The target is a MIP18 family-like domain-containing protein.

Target sequence: MSVETPPMEGAPLIRPSSTDHPLHEQIVEACRSVFDPEIPVNIYDLGLIYTIEISDEAEVDIIMTLTAPGCPVAGEMPGWVAEAVEPLPGVKQVNVALTWEPPWGMEMMSDEARLELGFM

Starting antibody Fv, numbered sequentially along each chain: VH: QVQLVQSGAEVKKPGSSVKVSCKASGGTFDDLSFSWVRQAPGQGLEYLGYILVYIGYSRYNQKFKGRVTITADKSTSTAYMELSSLRSEDTAVYYCARGDEDGVYGSKLAYWGQGTMVTVSS VL: DVVMTQSPLSLPVTLGQPASISCRSSQSVLKQGAVNLLYWFQQRPGQSPRRLIYKASNRSSGVPDRFSGSGSGTDFTLKISRVEAEDVGVYYCMQSVEFPMTFGQGTKLEIK

Folding the sequences together gives this model.
């Protein structure tokens, strides 16, 4: 059963996510292996992953965005996220979808990323 | 149509600084990055760094770290490159360039300014 | 930094004949998902560089179809099927797989 957590400024996962599921931490680390092509920060700490939902059957649904609204449709990054998550032990299926609502902003970065990039 | 118009040529003494501007016009306001590239007389191209304008993040070639600063002003659609502690080997044409919307990785150096000659001589 | 090596550095060509320029990188420019982050630029005399090719093989808007790019990993080629007088200039390859972006030394194309 997922537990909703309120979104926090400066913390990733701005939408309710399955944070108490046993697979959650491994999936977060898999997302941390995927990097933005221009900003030297992984996409999880950049705040591009909006939600991670995990069913009782270990089906994983990830909703993410991109840093710029001008990005073309269905960039390759969602595929890289799926490739990072799919082989994890216990994961049955993964689906990664793009959203532009809300538009991404600097406030969605983790505090660690903001410090590393010099915004703190 | 996208245009990048740079400030005029500069003659500088060693040890001074120069700030080159690059005003963007035409096209969209959704710039992913502005890059700065230089070319010494008779030489090839050398990348200085970039700025992601909408978040204000700049990254510099380590060769120039500490001497180069890249900034932008969204309200005037203008990028700037400042090079300090100038030396004679910094004599070059300095170009700004920006990307286009050719995919997640496609926004590299699609449009170029006319170049700004910076001459450093005693 | 990734080193980009072009060959030849000087390329005299007869009008109407093909031309071929090689670019080799010191490490693969292939990104996950089979995307080669390799670019070609043309610089005509007295002008700014102009992007010809992005992602190894895609022509930029307005670039004639006599220009083509090919290759993968570390070895890349720019071809001009029929050289025209307006093709005189210096050609550069560039990688964007690792910061900083780096250029080859340039290949000067001249008409014999």
């Amino acid at each position: 059963m997922s537990v909703e957590t309120p979104p926090m400024e400066g913390a990733p996962l701005i939408r309710p996510s399955s944070t108490d599921h046993p697979l959650h931490e491994q999936i977060v680390e898999a997302c941390r292996s995927v990097f933005d092509p221009e900003i030297p920060v992984n996409i999880y700490d950049l705040g591009l992953i909006y939600t991670i939902e995990i069913s009782d059957e270990a089906e994983v649904d990830i909703i993410m965005t991109l840093t710029a609204p001008g990005c073309p449709v269905a960039g390759e990054m969602p595929g890289w996220v799926a490739e990072a998550v799919e082989p994890l032990p216990g994961v049955k299926q993964v689906n990664v979808a793009l959203t532009w609502e809300p538009p991404w902003g600097m406030e969605m970065m983790s505090d660690e990323a903001r410090l590393e990039l010099g915004f703190m | 149509q996208v245009q990048l118009v740079q400030s005029g040529a500069e003659v500088k003494k060693p040890g001074s600084s120069v700030k080159v501007s690059c005003k963007a016009s035409g096209g969209t306001f959704d710039d992913l990055s502005f890059s700065w590239v230089r070319q010494a007389p008779g030489q090839g191209l050398e990348y200085l760094g970039y700025i992601l304008v909408y978040i204000g993040y700049s990254r510099y070639n380590q060769k120039f770290k500490g001497r180069v600063t890249i900034t932008a002003d969204k309200s005037t659609s203008t990028a700037y490159m400042e090079l300090s502690s100038l030396r004679s080997e910094d004599t070059a044409v300095y170009y700004c360039a920006r990307g286009d919307e050719d995919g997640v990785y496609g926004s590299k150096l699609a449009y170029w300014g006319q170049g700004t000659m910076v001459t450093v001589s005693s | 930094d990734v080193v980009m090596t072009q060959s030849p550095l000087s390329l005299p060509v007869t009008l109407g004949q093909p031309a071929s320029i090689s670019c080799r990188s010191s490490q693969s420019v292939l990104k996950q998902g089979a995307v080669n982050l390799l670019y070609w630029f043309q610089q005509r005399p007295g002008q700014s560089p102009r992007r010809l090719i992005y992602k190894a093989s895609n022509r930029s808007s307005g670039v004639p179809d006599r220009f083509s790019g090919s290759g993968s990993g570390t070895d890349f080629t720019l071809k001009i099927s029929r050289v025209e007088a307006e093709d005189v200039g210096v050609y550069y390859c560039m990688q964007s797989v690792e910061f900083p972006m780096t250029f080859g030394q340039g290949t000067k194309l001249e008409i014999k």

All structures and rankings here are model predictions, and none comes from an experiment.

Heavy Y50V ranks worse than the starting design, which remains the parent. Heavy Tyr50, in CDR-H2, hydrogen bonds to the backbone of target Glu38. Valine's side chain cannot make that bond, but the mutant has no reliable pose, so the cause is uncertain.

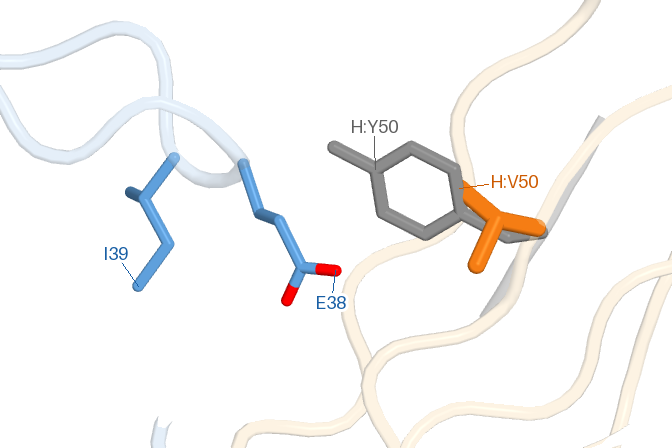
Heavy Y50V beside target Glu38 and Ile39, with the old side chain gray, the new one orange and target residues blue. Dashes in these pictures mark polar contacts in a single prediction; a bond that most other predictions lack is treated as absent in the text.

Heavy V104Y + light K31F ranks better and becomes the parent. In CDR-H3, heavy Tyr104 lies against target Met77, where valine met Gly75. In CDR-L1, light Phe31 keeps lysine's contact with target Trp80 and adds Phe35 and Pro37. Nearby, heavy Tyr105 trades target Trp80 for Leu66. Aromatic rings plausibly suit this nonpolar patch, though neither change can be credited alone.

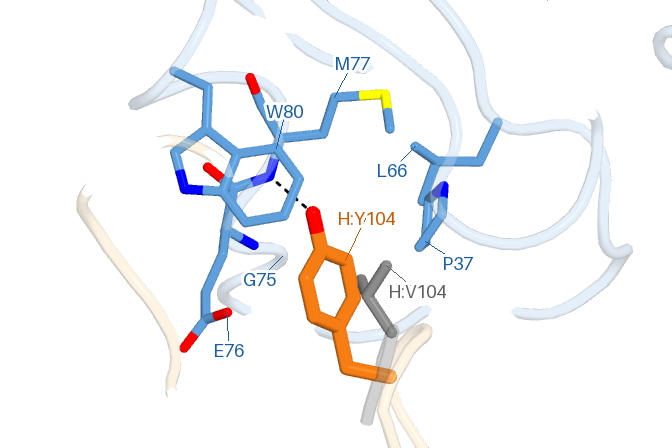
Heavy V104Y with target Gly75, Met77 and Trp80.

Heavy Y50L + light A34T ranks about the same, and the parent stays. Heavy Leu50 gives up the backbone bond to target Glu38, while light Thr34 hydrogen bonds to target Trp80, which alanine only rested against. Heavy Tyr104 also gains hydrogen bonding to target Thr67. The gains may offset the loss.

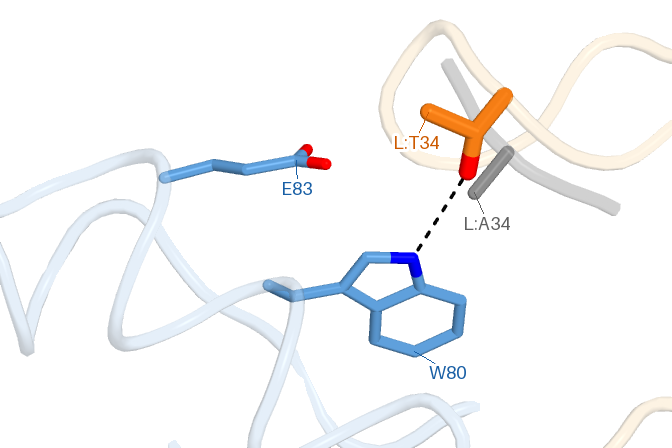
Light A34T with target Trp80 and Glu83.

Light F31Y + light Q32N ranks far worse. In the parent, light Gln32 hydrogen bonds to the backbone of target Phe35 and contacts Val34 and Trp80. The shorter asparagine only grazes the target, and light Tyr31 bonds to that backbone instead. Lost reach, the added hydroxyl or both could be responsible.

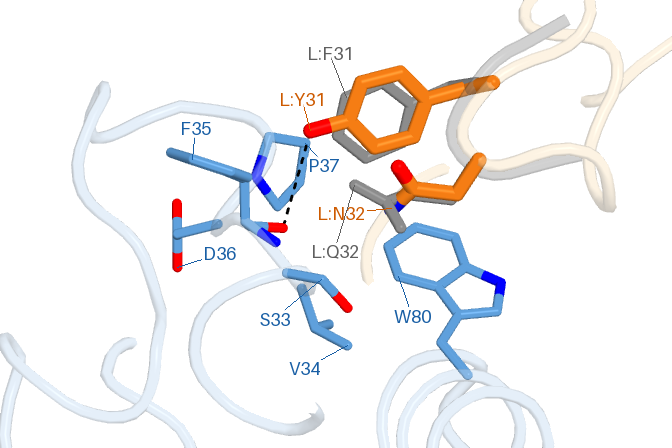
Light F31Y + light Q32N with target Val34, Phe35, Pro37 and Trp80.

With heavy S33H + heavy I55Y, the mutant ranks far worse. Heavy Ser33, in CDR-H1, sits at the edge of target Glu38, and heavy Ile55, in CDR-H2, nestles among target Ile39, Trp104, Met106 and Phe119. Both replacements are bulkier, so crowding is possible, but the mutant cannot be placed with confidence.

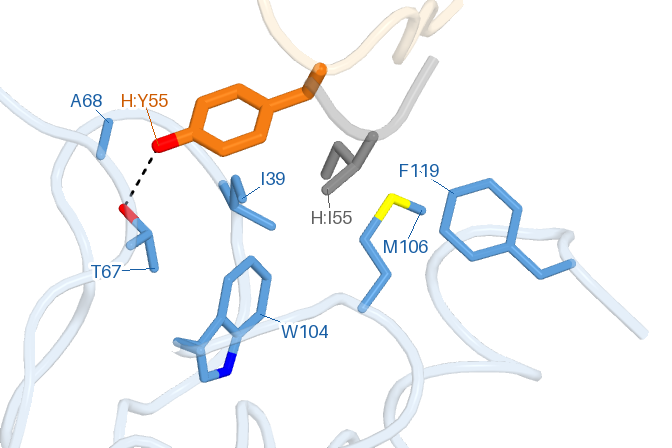
Heavy I55Y with target Ile39, Trp104, Met106 and Phe119.

Heavy Y54F + heavy K108R ranks level with the parent and is not kept. Heavy Phe54 meets target Trp104 as tyrosine did, and heavy Arg108 preserves the salt bridge to target Glu38 while adding some packing. Keeping the ring and the positive charge probably explains the tolerance.

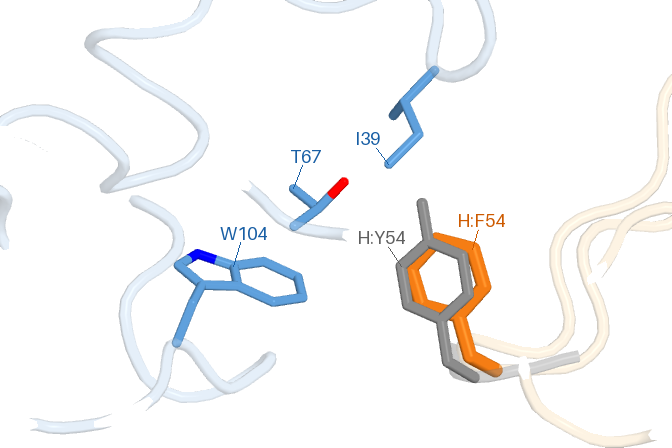
Heavy Y54F with target Ile39, Thr67 and Trp104.

Heavy Y104R + heavy Y105E leaves the ranking essentially unchanged, so the parent stands. The two CDR-H3 tyrosines together cover target Pro37, Leu66 and Met77, whereas neither charged replacement holds a consistent contact. The pose shifts, and heavy Tyr54 moves from target Trp104 to Ala68. The contacts do not explain why these losses cost so little.

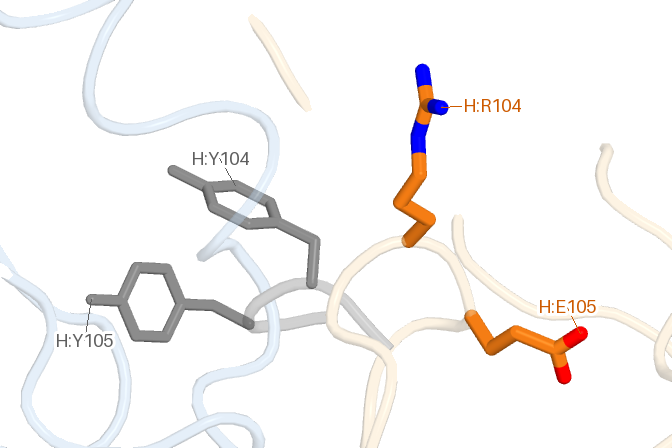
Heavy Y104R + heavy Y105E, with the old binder laid onto the new pose.

Heavy I55Q ranks better and is carried forward. Isoleucine offers only nonpolar contact, with target Ile39, Trp104, Met106 and Phe119. Glutamine stays against target Trp104 and reaches Thr67, to which it hydrogen bonds. Some packing is lost here and elsewhere, so satisfying a polar group beside the hydrophobic patch appears to be worth more.

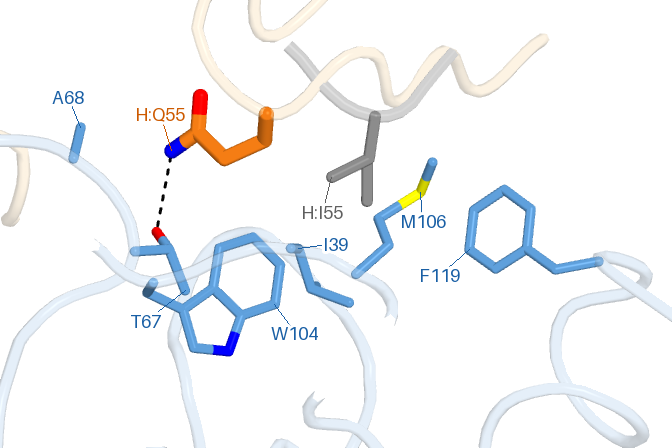
Heavy I55Q with target Ile39, Thr67, Trp104 and Met106.

The mutant heavy Y105H + light A34W ranks far worse. Heavy His105 retains target Pro37 and Met77 but loses tyrosine's contacts with Gly75 and Glu76. Light Trp34 keeps target Trp80, adds Val34 and hydrogen bonds to Glu83, while light Gln32 loses its contact with target Trp80. The large indole may disturb its neighbor, though the smaller histidine could also be costly.

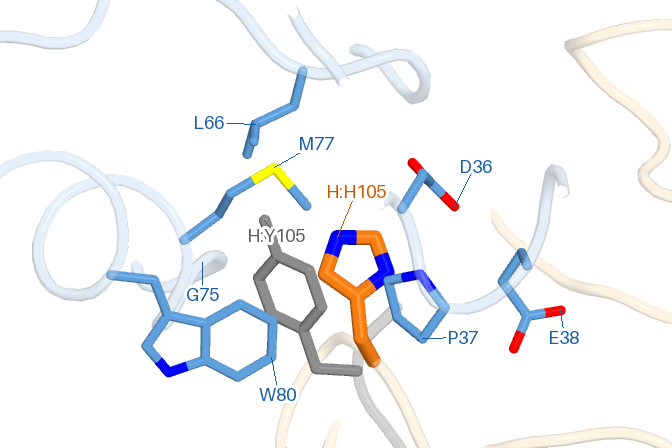
Heavy Y105H with target Pro37, Gly75 and Met77.

Heavy Y50N ranks on a par with the parent and is set aside. Asparagine only brushes target Glu38, without tyrosine's backbone bond. Meanwhile, heavy Gln55 gains target Ile39, and heavy Tyr104 bonds to the backbone of target Thr67. The original bond seems dispensable, so its loss alone is unlikely to explain the valine result.

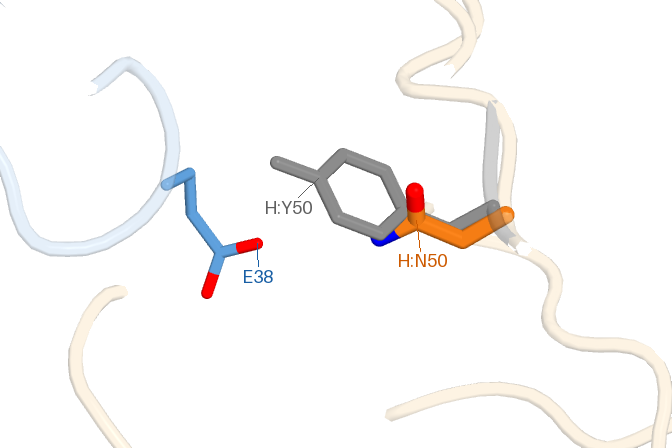
Heavy Y50N with target Glu38.

Heavy Y50P + heavy Y104A ranks far worse. Heavy Pro50 loses the bond to target Glu38. Heavy Ala104 contacts target Val73, where tyrosine skimmed Asp36, Glu38, Leu66 and Thr67, and heavy Tyr105 exchanges target Met77 for Val73. Proline may distort the backbone entering CDR-H2, but that cannot be separated from the altered CDR-H3 contacts.

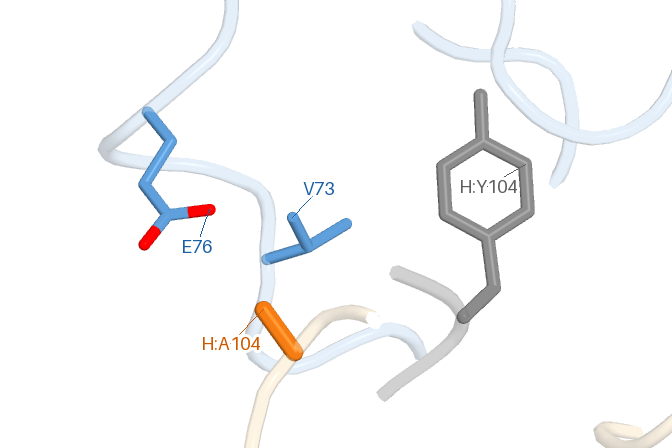
Heavy Y104A with target Val73 and Glu76, the old binder laid onto the new pose.

Heavy D102G + light A34S ranks better, and both changes join the parent. Heavy Asp102, in CDR-H3, has no lasting target contact, while glycine just approaches target Gly70, Cys71 and Pro72. Light Ser34 keeps alanine's packing against target Trp80 and adds a hydrogen bond to it. The benefit could come from that bond, from a more flexible loop with one less charge, or from both.

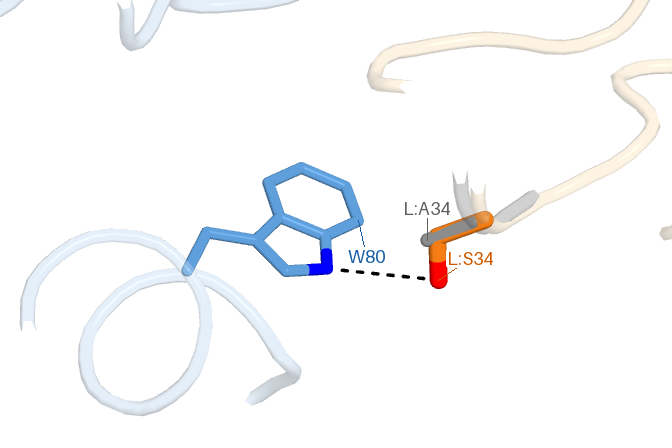
Light A34S with target Trp80.

With heavy D31Y + light M101Y, the mutant ranks better and takes over as parent. Heavy Tyr31, in CDR-H1, rests on target Pro69, which aspartate scarcely reached. Light Tyr101, in CDR-L3, lightly touches target Pro37, where methionine had no regular partner. Aromatic faces pair well with proline rings, which may explain the gain, though each change's share is unknown.

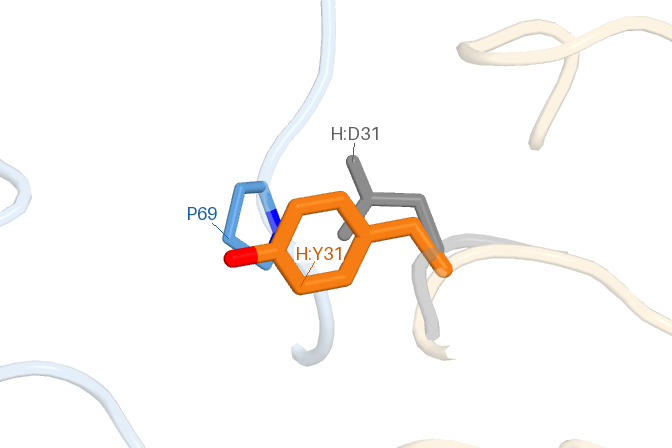
Heavy D31Y with target Pro69.

Heavy Q55F + light Q32N ranks far worse. Heavy Phe55 spreads across target Ile39, Trp104, Met106, Met109, Leu117 and Phe119 but forfeits the hydrogen bond to Thr67. Light Asn32 keeps target Trp80 while losing Val34 and the backbone bonds to Ser33 and Phe35. Broader hydrophobic contact apparently fails to repay the combined loss of polar anchors.

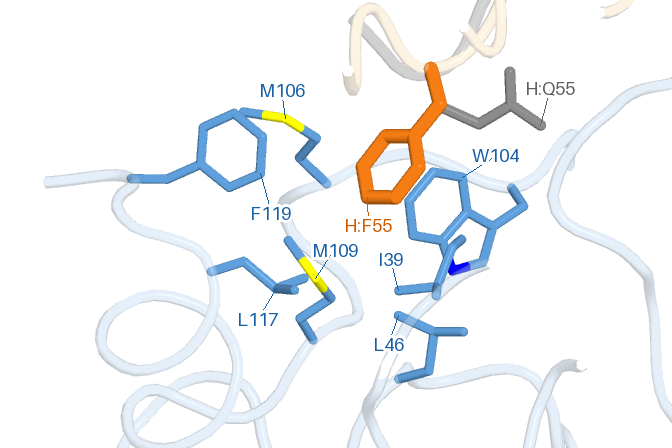
Heavy Q55F with target Ile39, Trp104, Met106, Met109, Leu117 and Phe119.

For light Q32I + light L37F, the ranking is far worse. Isoleucine has no amide to replace the bonds from light Gln32 to the backbone of target Ser33 and Phe35. Phenylalanine adds bulk where light Leu37 only grazed target Pro37. Either could matter, but the modelled pose is too uncertain to say.

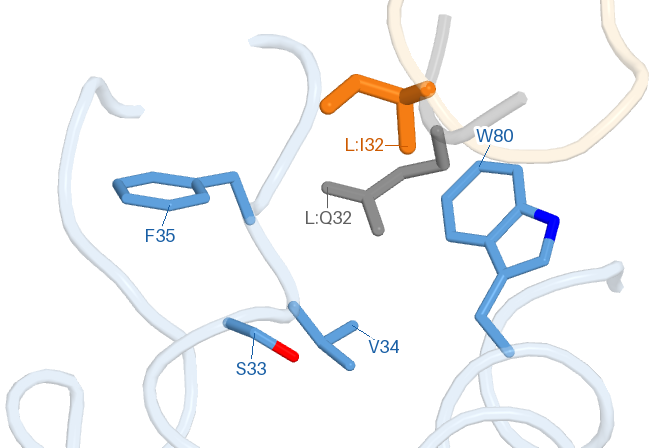
Light Q32I laid onto the parent's pose, with target Ser33, Val34, Phe35 and Trp80.

Heavy Y54Q + light Q32L ranks far worse. In the parent, heavy Tyr54 lies along target Thr67 and Ala68 and bonds to the backbone of Trp104, while light Gln32 holds the target backbone at Ser33 and Phe35. No dependable pose emerges for the mutant. The result fits a need for light Gln32, although losing the tyrosine ring may contribute.

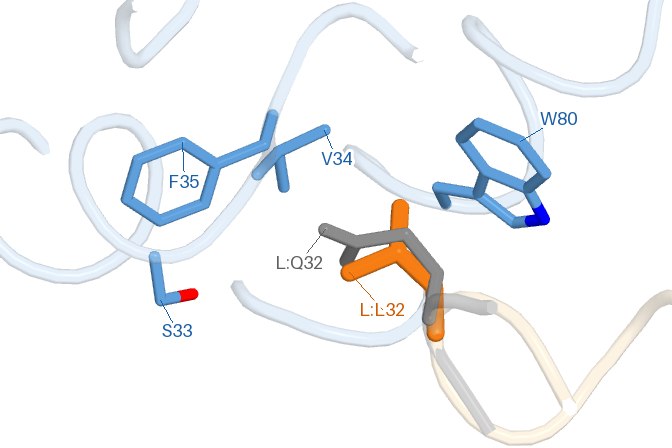
Light Q32L laid onto the parent's pose, with target Ser33, Val34, Phe35 and Trp80.

Light F31Y ranks worse. Tyrosine keeps target Pro37 and Trp80 but replaces packing against Phe35 with a bond to its backbone. Next door, light Gln32 loses its bond to target Ser33 and its contact with Val34, and heavy Arg59 parts from target Pro40. The hydroxyl seems to compete with glutamine for the same stretch of backbone, so a new hydrogen bond can come at a net cost.

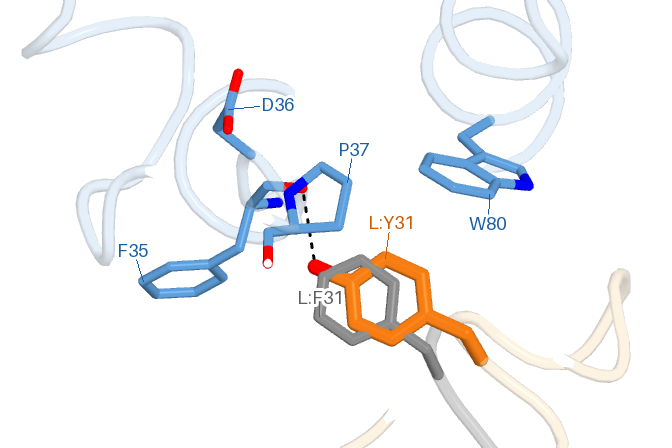
Light F31Y with target Phe35, Asp36, Pro37 and Trp80.

The best design carries heavy D31Y + I55Q + D102G + V104Y and light K31F + A34S + M101Y. It ranks far better than the start, and its interface is predicted with confidence.

Final sequence: VH: QVQLVQSGAEVKKPGSSVKVSCKASGGTFDYLSFSWVRQAPGQGLEYLGYILVYQGYSRYNQKFKGRVTITADKSTSTAYMELSSLRSEDTAVYYCARGDEGGYYGSKLAYWGQGTMVTVSS VL: DVVMTQSPLSLPVTLGQPASISCRSSQSVLFQGSVNLLYWFQQRPGQSPRRLIYKASNRSSGVPDRFSGSGSGTDFTLKISRVEAEDVGVYYCMQSVEFPYTFGQGTKLEIK

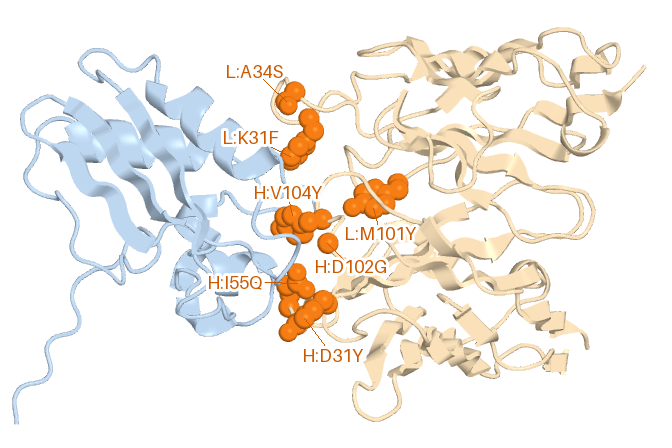
The final complex, with the target pale blue, the binder pale orange and side chains that differ from the start as orange spheres.

Against this target, the predictions favor aromatic packing combined with well-placed polar side chains. Around target Phe35 and Trp80, they prefer a plain ring at light Phe31, a long amide at light Gln32 to reach the backbone, and a small residue such as light Ser34. In CDR-H2, they favor heavy Gln55 bonding to target Thr67, flanked by heavy Leu52, Tyr54 and Tyr57 over the surface around target Ile39. Rings at heavy Tyr31 and Tyr105 cover target Pro69 and Pro37, although heavy Tyr104 and Tyr105 were once replaced together without penalty. Positive charges at heavy Lys108 and light Lys55 pair with target Glu38 and Glu76.

The predictions disfavor tyrosine at light position 31 and valine at heavy position 50, where asparagine is tolerated. On the less direct evidence of paired changes, they also argue against replacing light Gln32, putting proline at heavy position 50, or placing large aromatics at heavy position 55 or light position 34.